# A helical minibinder against a Selenomonas DUF2313 protein

This site on the DUF2313 domain-containing protein from Selenomonas posed a problem of mixed chemistry. Its loops presented hydrophobic side chains beside exposed backbone, with acidic and basic residues close by. A binder had to cover the greasy surface without burying polar groups that lacked a partner.

Every structure and binding outcome here came from computation, with no experimental measurement behind it.

Target sequence: MSAFLGPIHYWMYEKIKVQEELLRRIAAKAEQEGWLAAAAEFVREEERPLEQIIDAANIHGWLNGHIESVERRYAELTTAVLAGHAERLEELKAIAYGLGREKSAAADSTAEQCYKRIEDCTLNGMPCDGVNIVTDKSEEHFSWEQRFDVHGAYWIEAGGNAADYYALRQQLIAGILAGTPFVLASPAPGTYSLCRR

Starting 80-residue binder: GEEEKLFEIEQKIIFEFMKIVGDNPEKTKEELRKIFIKEFGGVKELTEEQKEDLLDDAILLYKMKAKRLRRSRAVKKLNQ

Predicted starting complex, target first:
Amino acid sequence: MSAFLGPIHYWMYEKIKVQEELLRRIAAKAEQEGWLAAAAEFVREEERPLEQIIDAANIHGWLNGHIESVERRYAELTTAVLAGHAERLEELKAIAYGLGREKSAAADSTAEQCYKRIEDCTLNGMPCDGVNIVTDKSEEHFSWEQRFDVHGAYWIEAGGNAADYYALRQQLIAGILAGTPFVLASPAPGTYSLCRR
Amino acid sequence: GEEEKLFEIEQKIIFEFMKIVGDNPEKTKEELRKIFIKEFGGVKELTEEQKEDLLDDAILLYKMKAKRLRRSRAVKKLNQ
Repeated sequence: MSAFLGPIHYWMYEKIKVQEELLRRIAAKAEQEGWLAAAAEFVREEERPLEQIIDAANIHGWLNGHIESVERRYAELTTAVLAGHAERLEELKAIAYGLGREKSAAADSTAEQCYKRIEDCTLNGMPCDGVNIVTDKSEEHFSWEQRFDVHGAYWIEAGGNAADYYALRQQLIAGILAGTPFVLASPAPGTYSLCRR
Repeated sequence: GEEEKLFEIEQKIIFEFMKIVGDNPEKTKEELRKIFIKEFGGVKELTEEQKEDLLDDAILLYKMKAKRLRRSRAVKKLNQ
């Protein structure tokens, strides 16, 4: 009995890989600076294409396990880096911003195209969870609501602060948008808008 | 093409049936299968094997979502 990989599964795996790459860069910085002795132990390297590594008998379970793994390791590594050293957050923000620049939306993107690029690069559970709900769209404006938090538990369990997750995500998104006319605003908790500068 | 249409049909069925699973927390898999057949048994684009796989997927995906929701609520309580 074989399950079929579809576009949504490849899309999910690309989101996971962006999060893994951010984690890898933080680990590399932490080793380079001597912040953590074994930061590389948080890194999971995988170069093979999805169809060679996925559990075809349980595609969604496999993807979910990898979401949970990367979310936990990211929270644990980052919390360990920042423990007693809150000033390091600025260096981590620079890493997230740089990765976002590499993933940037095209300069001529519409607000909607910018949102799609943000979705390509951010991990919010499974698509069917409905974590983000689009609330408004027009030529000049695109808004969504995060209906519930799927990240904070990993940070609490790591002994860290969920606010650090969102601070770093904000910088990743700023990098994605930097070459476009749009900026991200958060008018109320859990709400987000793309607005022309 | 035809592969994209089938995938869209499957995704819609999974999304819809996840709601049904959530609305029926006390039902067994056999009871859920009966509901699935009633709602989606007539979908011509799918084999019986594909229908069974979608039933299994929707149950699993609901369990994953429910876990995320419980963890989200637990974090909210700690922040009170």

## Helix 3 along the target surface

The first candidate made two changes in binder helix 3, E49->F/L61->R. E49 had rested on target M1, and L61 against target H60, M126 and C128. The modelled interaction became much weaker. F49 found no stable partner, while R61 hydrogen-bonded to H60 and kept C128 but lost M126. A charge beside those sulfur-containing side chains may have been costly, though the pair could not separate the two changes.

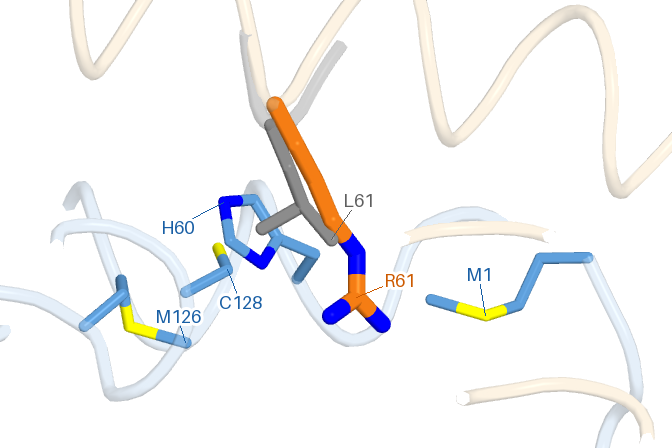
The L61->R change, with the old side chain in gray, the new one in orange, and target M1, H60, M126 and C128 in blue. Only one of the repeated predictions is pictured each time, with dashes for its possible hydrogen bonds; the text follows the consensus of the predictions, so the two can differ.

S72->K replaced a binder serine that lay against target F148 and hydrogen-bonded to the backbone of target D149. It left the modelled interaction far weaker, and the binder could not be placed reliably. Lysine was probably too long for a position so close to the target's main chain.

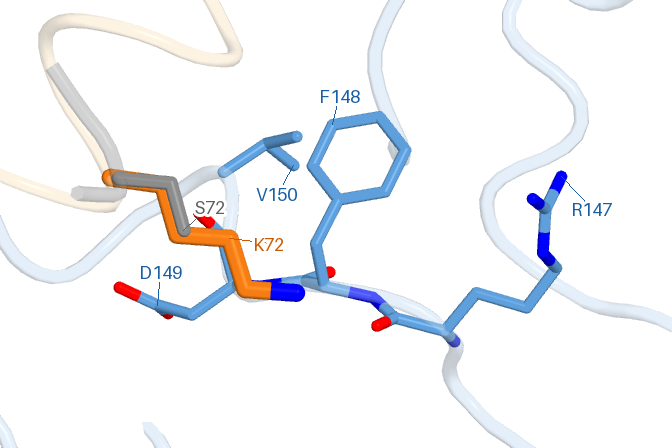
S72->K superimposed on the earlier design's pose, with target R147, F148, D149 and V150.

L60->V shortened a binder side chain that touched target H60. The modelled interaction stayed about the same, and the change was not kept. Valine made no lasting contact, but binder M64 now met H60, perhaps making up the difference.

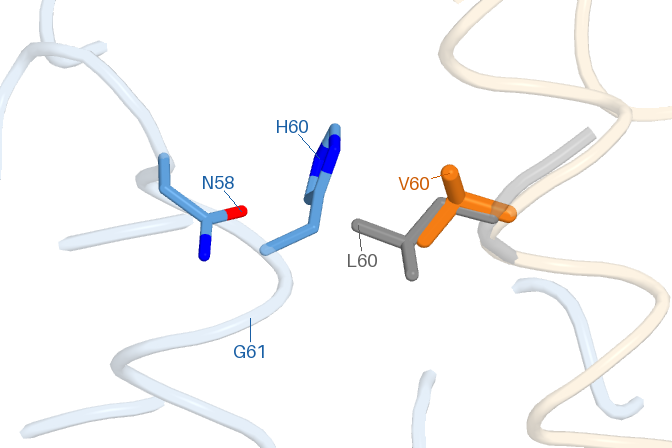
L60->V with target N58, H60 and G61.

E49->K reversed the charge of the binder residue resting on target M1. There was little difference in modelled strength, so glutamate stayed. K49 had no consistent partner, suggesting that the original contact was dispensable. That cast suspicion on L61->R in the first candidate, although F49 was never tested alone.

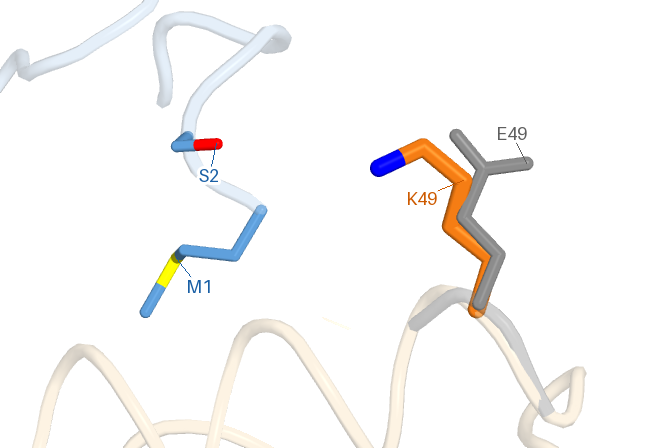
E49->K with target M1 and S2.

S72->Y put an aromatic ring in place of the binder serine beside target F148 and D149. A much weaker modelled interaction followed. Tyrosine touched both residues but lacked the hydrogen bond to the D149 backbone, and the extra surface apparently could not replace that close polar fit.

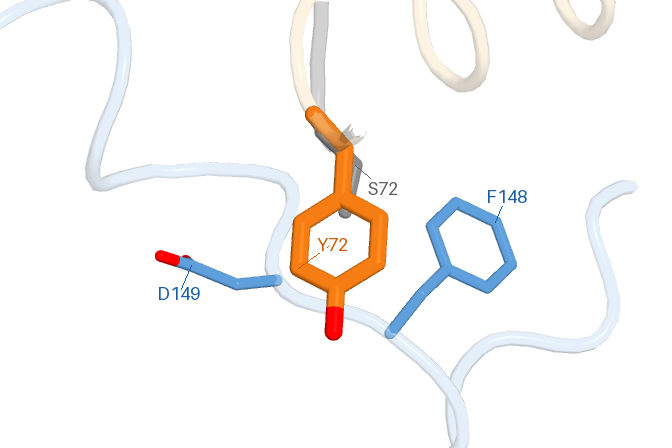
S72->Y with target F148 and D149.

D57->S removed a binder carboxylate that leaned on target H60. The modelled interaction was essentially unchanged, and aspartate was retained. Serine only grazed H60, while binder L78 picked up target I156. Either the old contact mattered little in this design or the new one offset its loss.

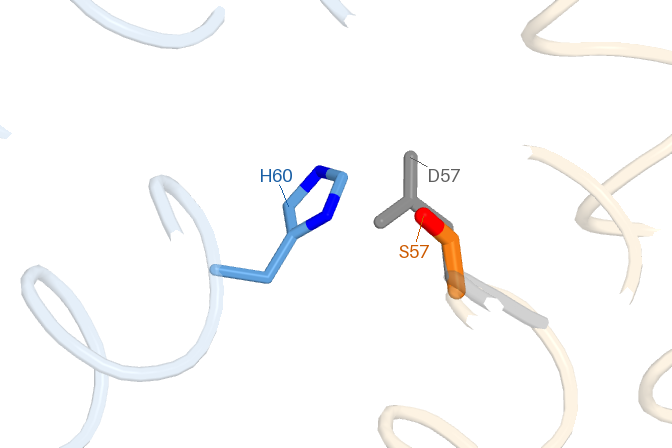
D57->S with target H60.

K65->E reversed a binder charge that lay against target D129, hydrogen-bonded to its backbone, and sat near the similarly charged target R147. The modelled interaction weakened sharply, leaving no trustworthy binding arrangement. Repulsion from D129 and loss of the hydrogen-bond donor likely outweighed any attraction to R147.

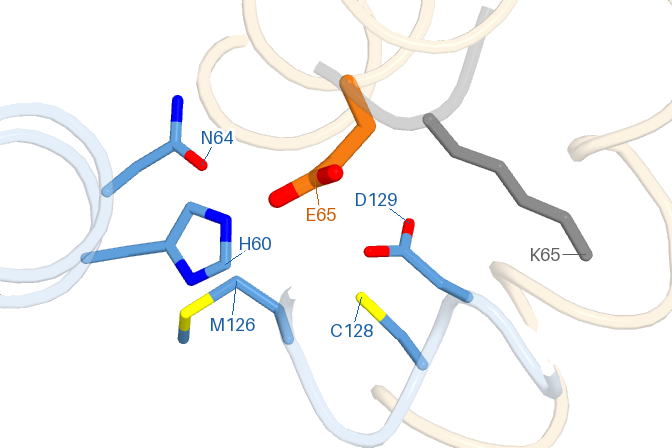
K65->E with target H60, N64, M126, C128 and D129.

## Helix 1 and the target's N-terminal segment

F7->Y/K65->V changed binder helices 1 and 3 together. F7 had covered target G6, P7, I8 and H9, while K65 had engaged target D129. The modelled interaction got stronger, and this candidate replaced the start as the running best. Y7 lay against target F4, G6, P7 and H9, and V65 against target C128 and D129. Binder E4, L6 and E10 gained contacts with target F4, S2 and M1, respectively, although binder L61 lost target M126. Helix 1 seemed more fully engaged, but this pair alone could not assign the credit.

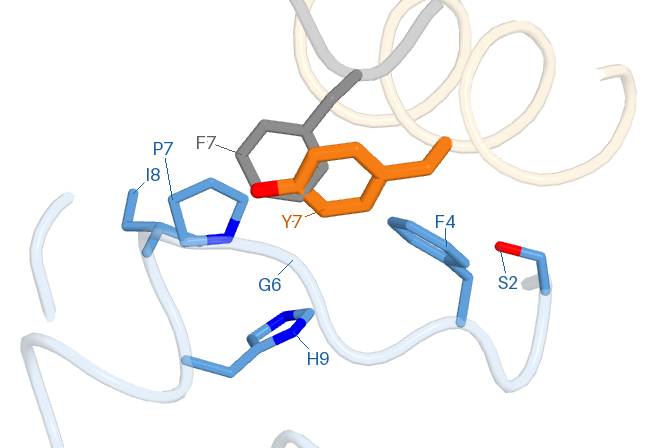
F7->Y with target S2, F4, G6, P7, I8 and H9.

Y7->F took the hydroxyl off the binder ring spanning target F4, G6, P7 and H9, leaving binder V65 in place. The modelled interaction became far weaker. Phenylalanine touched only target I8, binder L6 left target S2, and the salt bridge from binder K67 to target E68 disappeared. Tyrosine therefore mattered and was kept, its hydroxyl probably helping to seat the helix against the target's N-terminal segment.

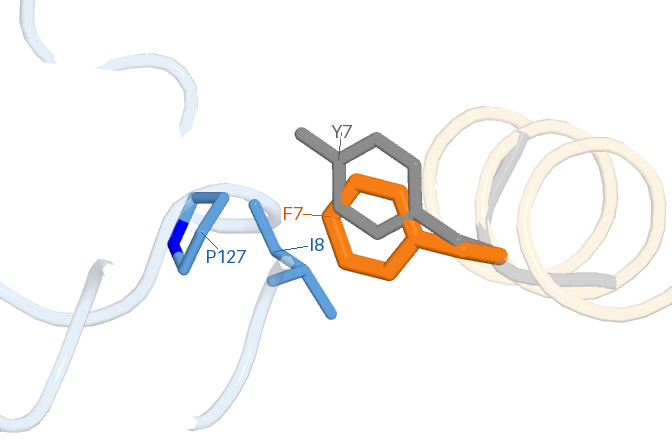
Y7->F with target I8 and P127, the old binder superimposed on the new pose.

I14->A trimmed a residue of binder helix 1 that only brushed target M1. The modelled interaction weakened greatly, with no reliable placement of the binder. So slight a contact did not explain the loss. Isoleucine may instead have supported the packing of the binder's own helices.

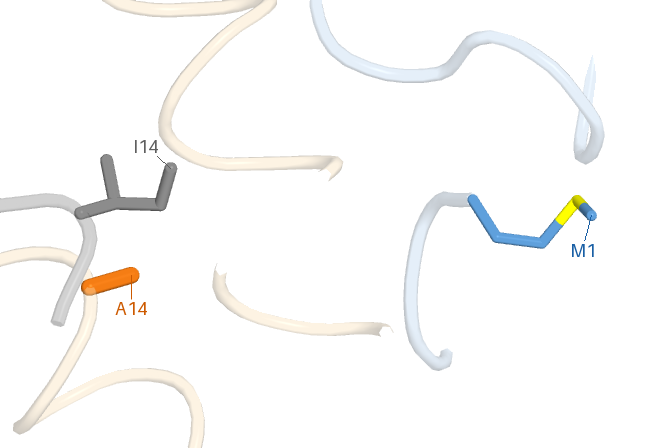
I14->A with target M1.

E10->F replaced a binder glutamate that touched target M1 and S2 and hydrogen-bonded to both the side chain and backbone of S2. The result was a far weaker modelled interaction and an uncertain pose. A phenyl ring could not make those hydrogen bonds, which plausibly helped to hold the end of the target chain.

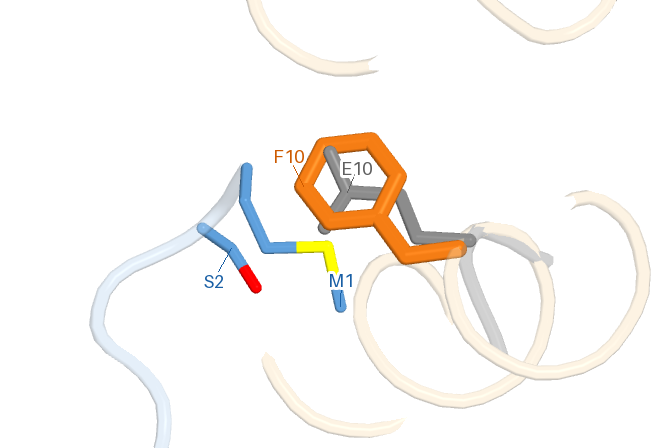
E10->F superimposed on the earlier design's pose, with target M1 and S2.

## The patch around target D129 and R147

D23->L changed a binder loop residue that formed a salt bridge with target R147. The modelled interaction got weaker. Leucine settled against target R147 and F148, but this packing seemed a poor trade for the charge pair. Helix 3 also shifted its contacts: binder D57 exchanged its hydrogen bond to target H60 for one to the backbone of target M1, binder R71 replaced K67 as the partner of target E68, and binder S72 lost target F148.

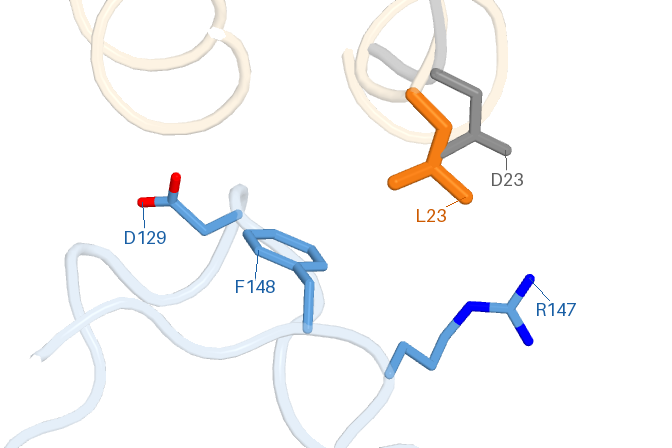
D23->L with target D129, R147 and F148.

V65->K restored the binder's original lysine where valine had touched target C128 and D129. This made the modelled interaction stronger and gave a new running best. K65 regained the hydrogen bond to the D129 backbone and lay against target F148. Binder Y7 gained a hydrogen bond to the backbone of target I8, while binder I14 and L61 met target C128 and M126, respectively. A positive donor near D129 apparently suited the site better than valine or glutamate, despite target R147. The earlier paired gain had thus probably come in spite of valine.

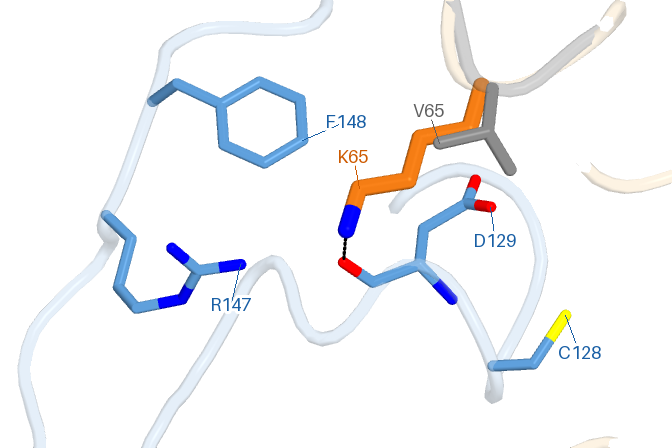
V65->K with target C128, D129, R147 and F148.

## The C-terminal half of helix 3

R68->I replaced a binder arginine that hydrogen-bonded to target N64, lay across target G125 and V150, and formed a salt bridge with target D129. The modelled interaction was much weaker, and no dependable pose emerged. A short, branched hydrocarbon presumably lacked both the reach and the polarity to link those separate stretches of the target.

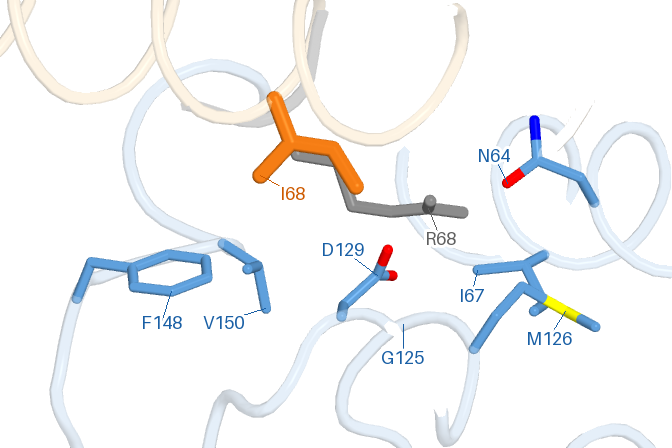
R68->I with target N64, G125, D129, V150 and their neighbors.

E8->K/S72->Y combined a change at binder E8, which had no regular target partner, with replacement of the binder serine bonded to the backbone of target D149. Together they weakened the modelled interaction severely. K8 remained unengaged, and Y72 again touched target F148 and D149 without the hydrogen bond. Binder Y7, I14 and F15 lost target H9, C128 and I8, respectively. The earlier single change made tyrosine the likelier cause, though K8 could not be cleared.

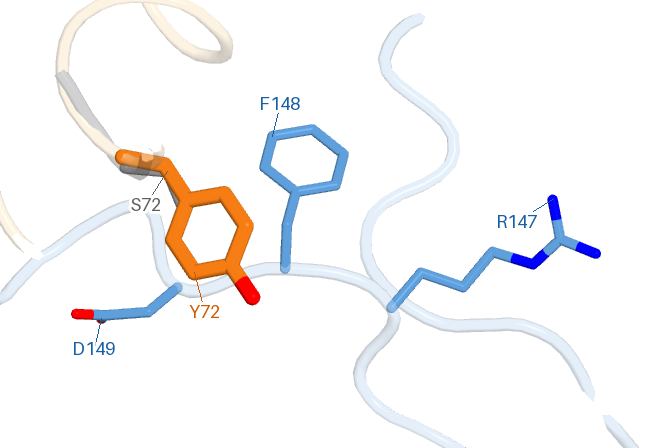
S72->Y with target R147, F148 and D149.

K67->Y replaced the binder lysine that paired with target E68. The modelled interaction came out far weaker. Tyrosine scarcely reached E68, binder Y7 lost target F4 and H9, and binder I14 lost target C128. New contacts from binder D57 to target S2 and from binder L78 to target I156 did not compensate, suggesting that the salt bridge helped to position the whole binder.

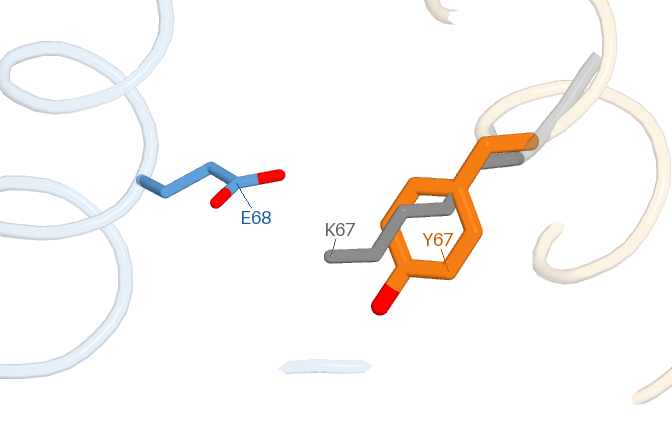
K67->Y with target E68.

## The whole interface

The best design overall was the one produced by V65->K. It differed from the start only by F7->Y, yet its modelled interaction was far stronger and its interface was confidently predicted.

Final sequence: GEEEKLYEIEQKIIFEFMKIVGDNPEKTKEELRKIFIKEFGGVKELTEEQKEDLLDDAILLYKMKAKRLRRSRAVKKLNQ

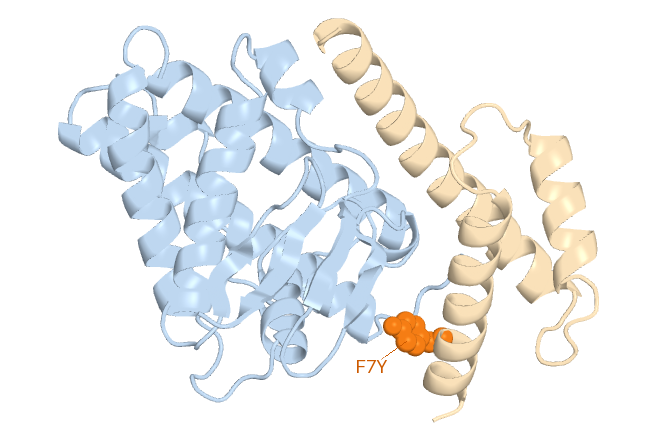
The final complex, with the target in pale blue, the binder in pale orange and the side chain changed by F7->Y as orange spheres.

On binder helix 1, the predictions favored tyrosine at 7, combining ring packing with a hydrogen bond to the target backbone, along with glutamate at 10 for target S2 and a bulky hydrophobic residue at 14. Binder F15, M18 and L61 covered the patch around target C128, though none was changed alone. In the binder loop, an acid at 23 suited target R147.

On helix 3, they favored lysine at 65 and arginine at 68 beside target D129, lysine at 67 opposite target E68, and a small hydrogen-bonding serine at 72 against the backbone of target D149. Binder positions 49, 57 and 60 tolerated the single changes tried. The predictions argued against bulk at 72, an acid at 65, probably a charge at 61, and trading the salt bridges or hydrogen bonds at 10, 23, 65, 67 and 68 for hydrophobic surface.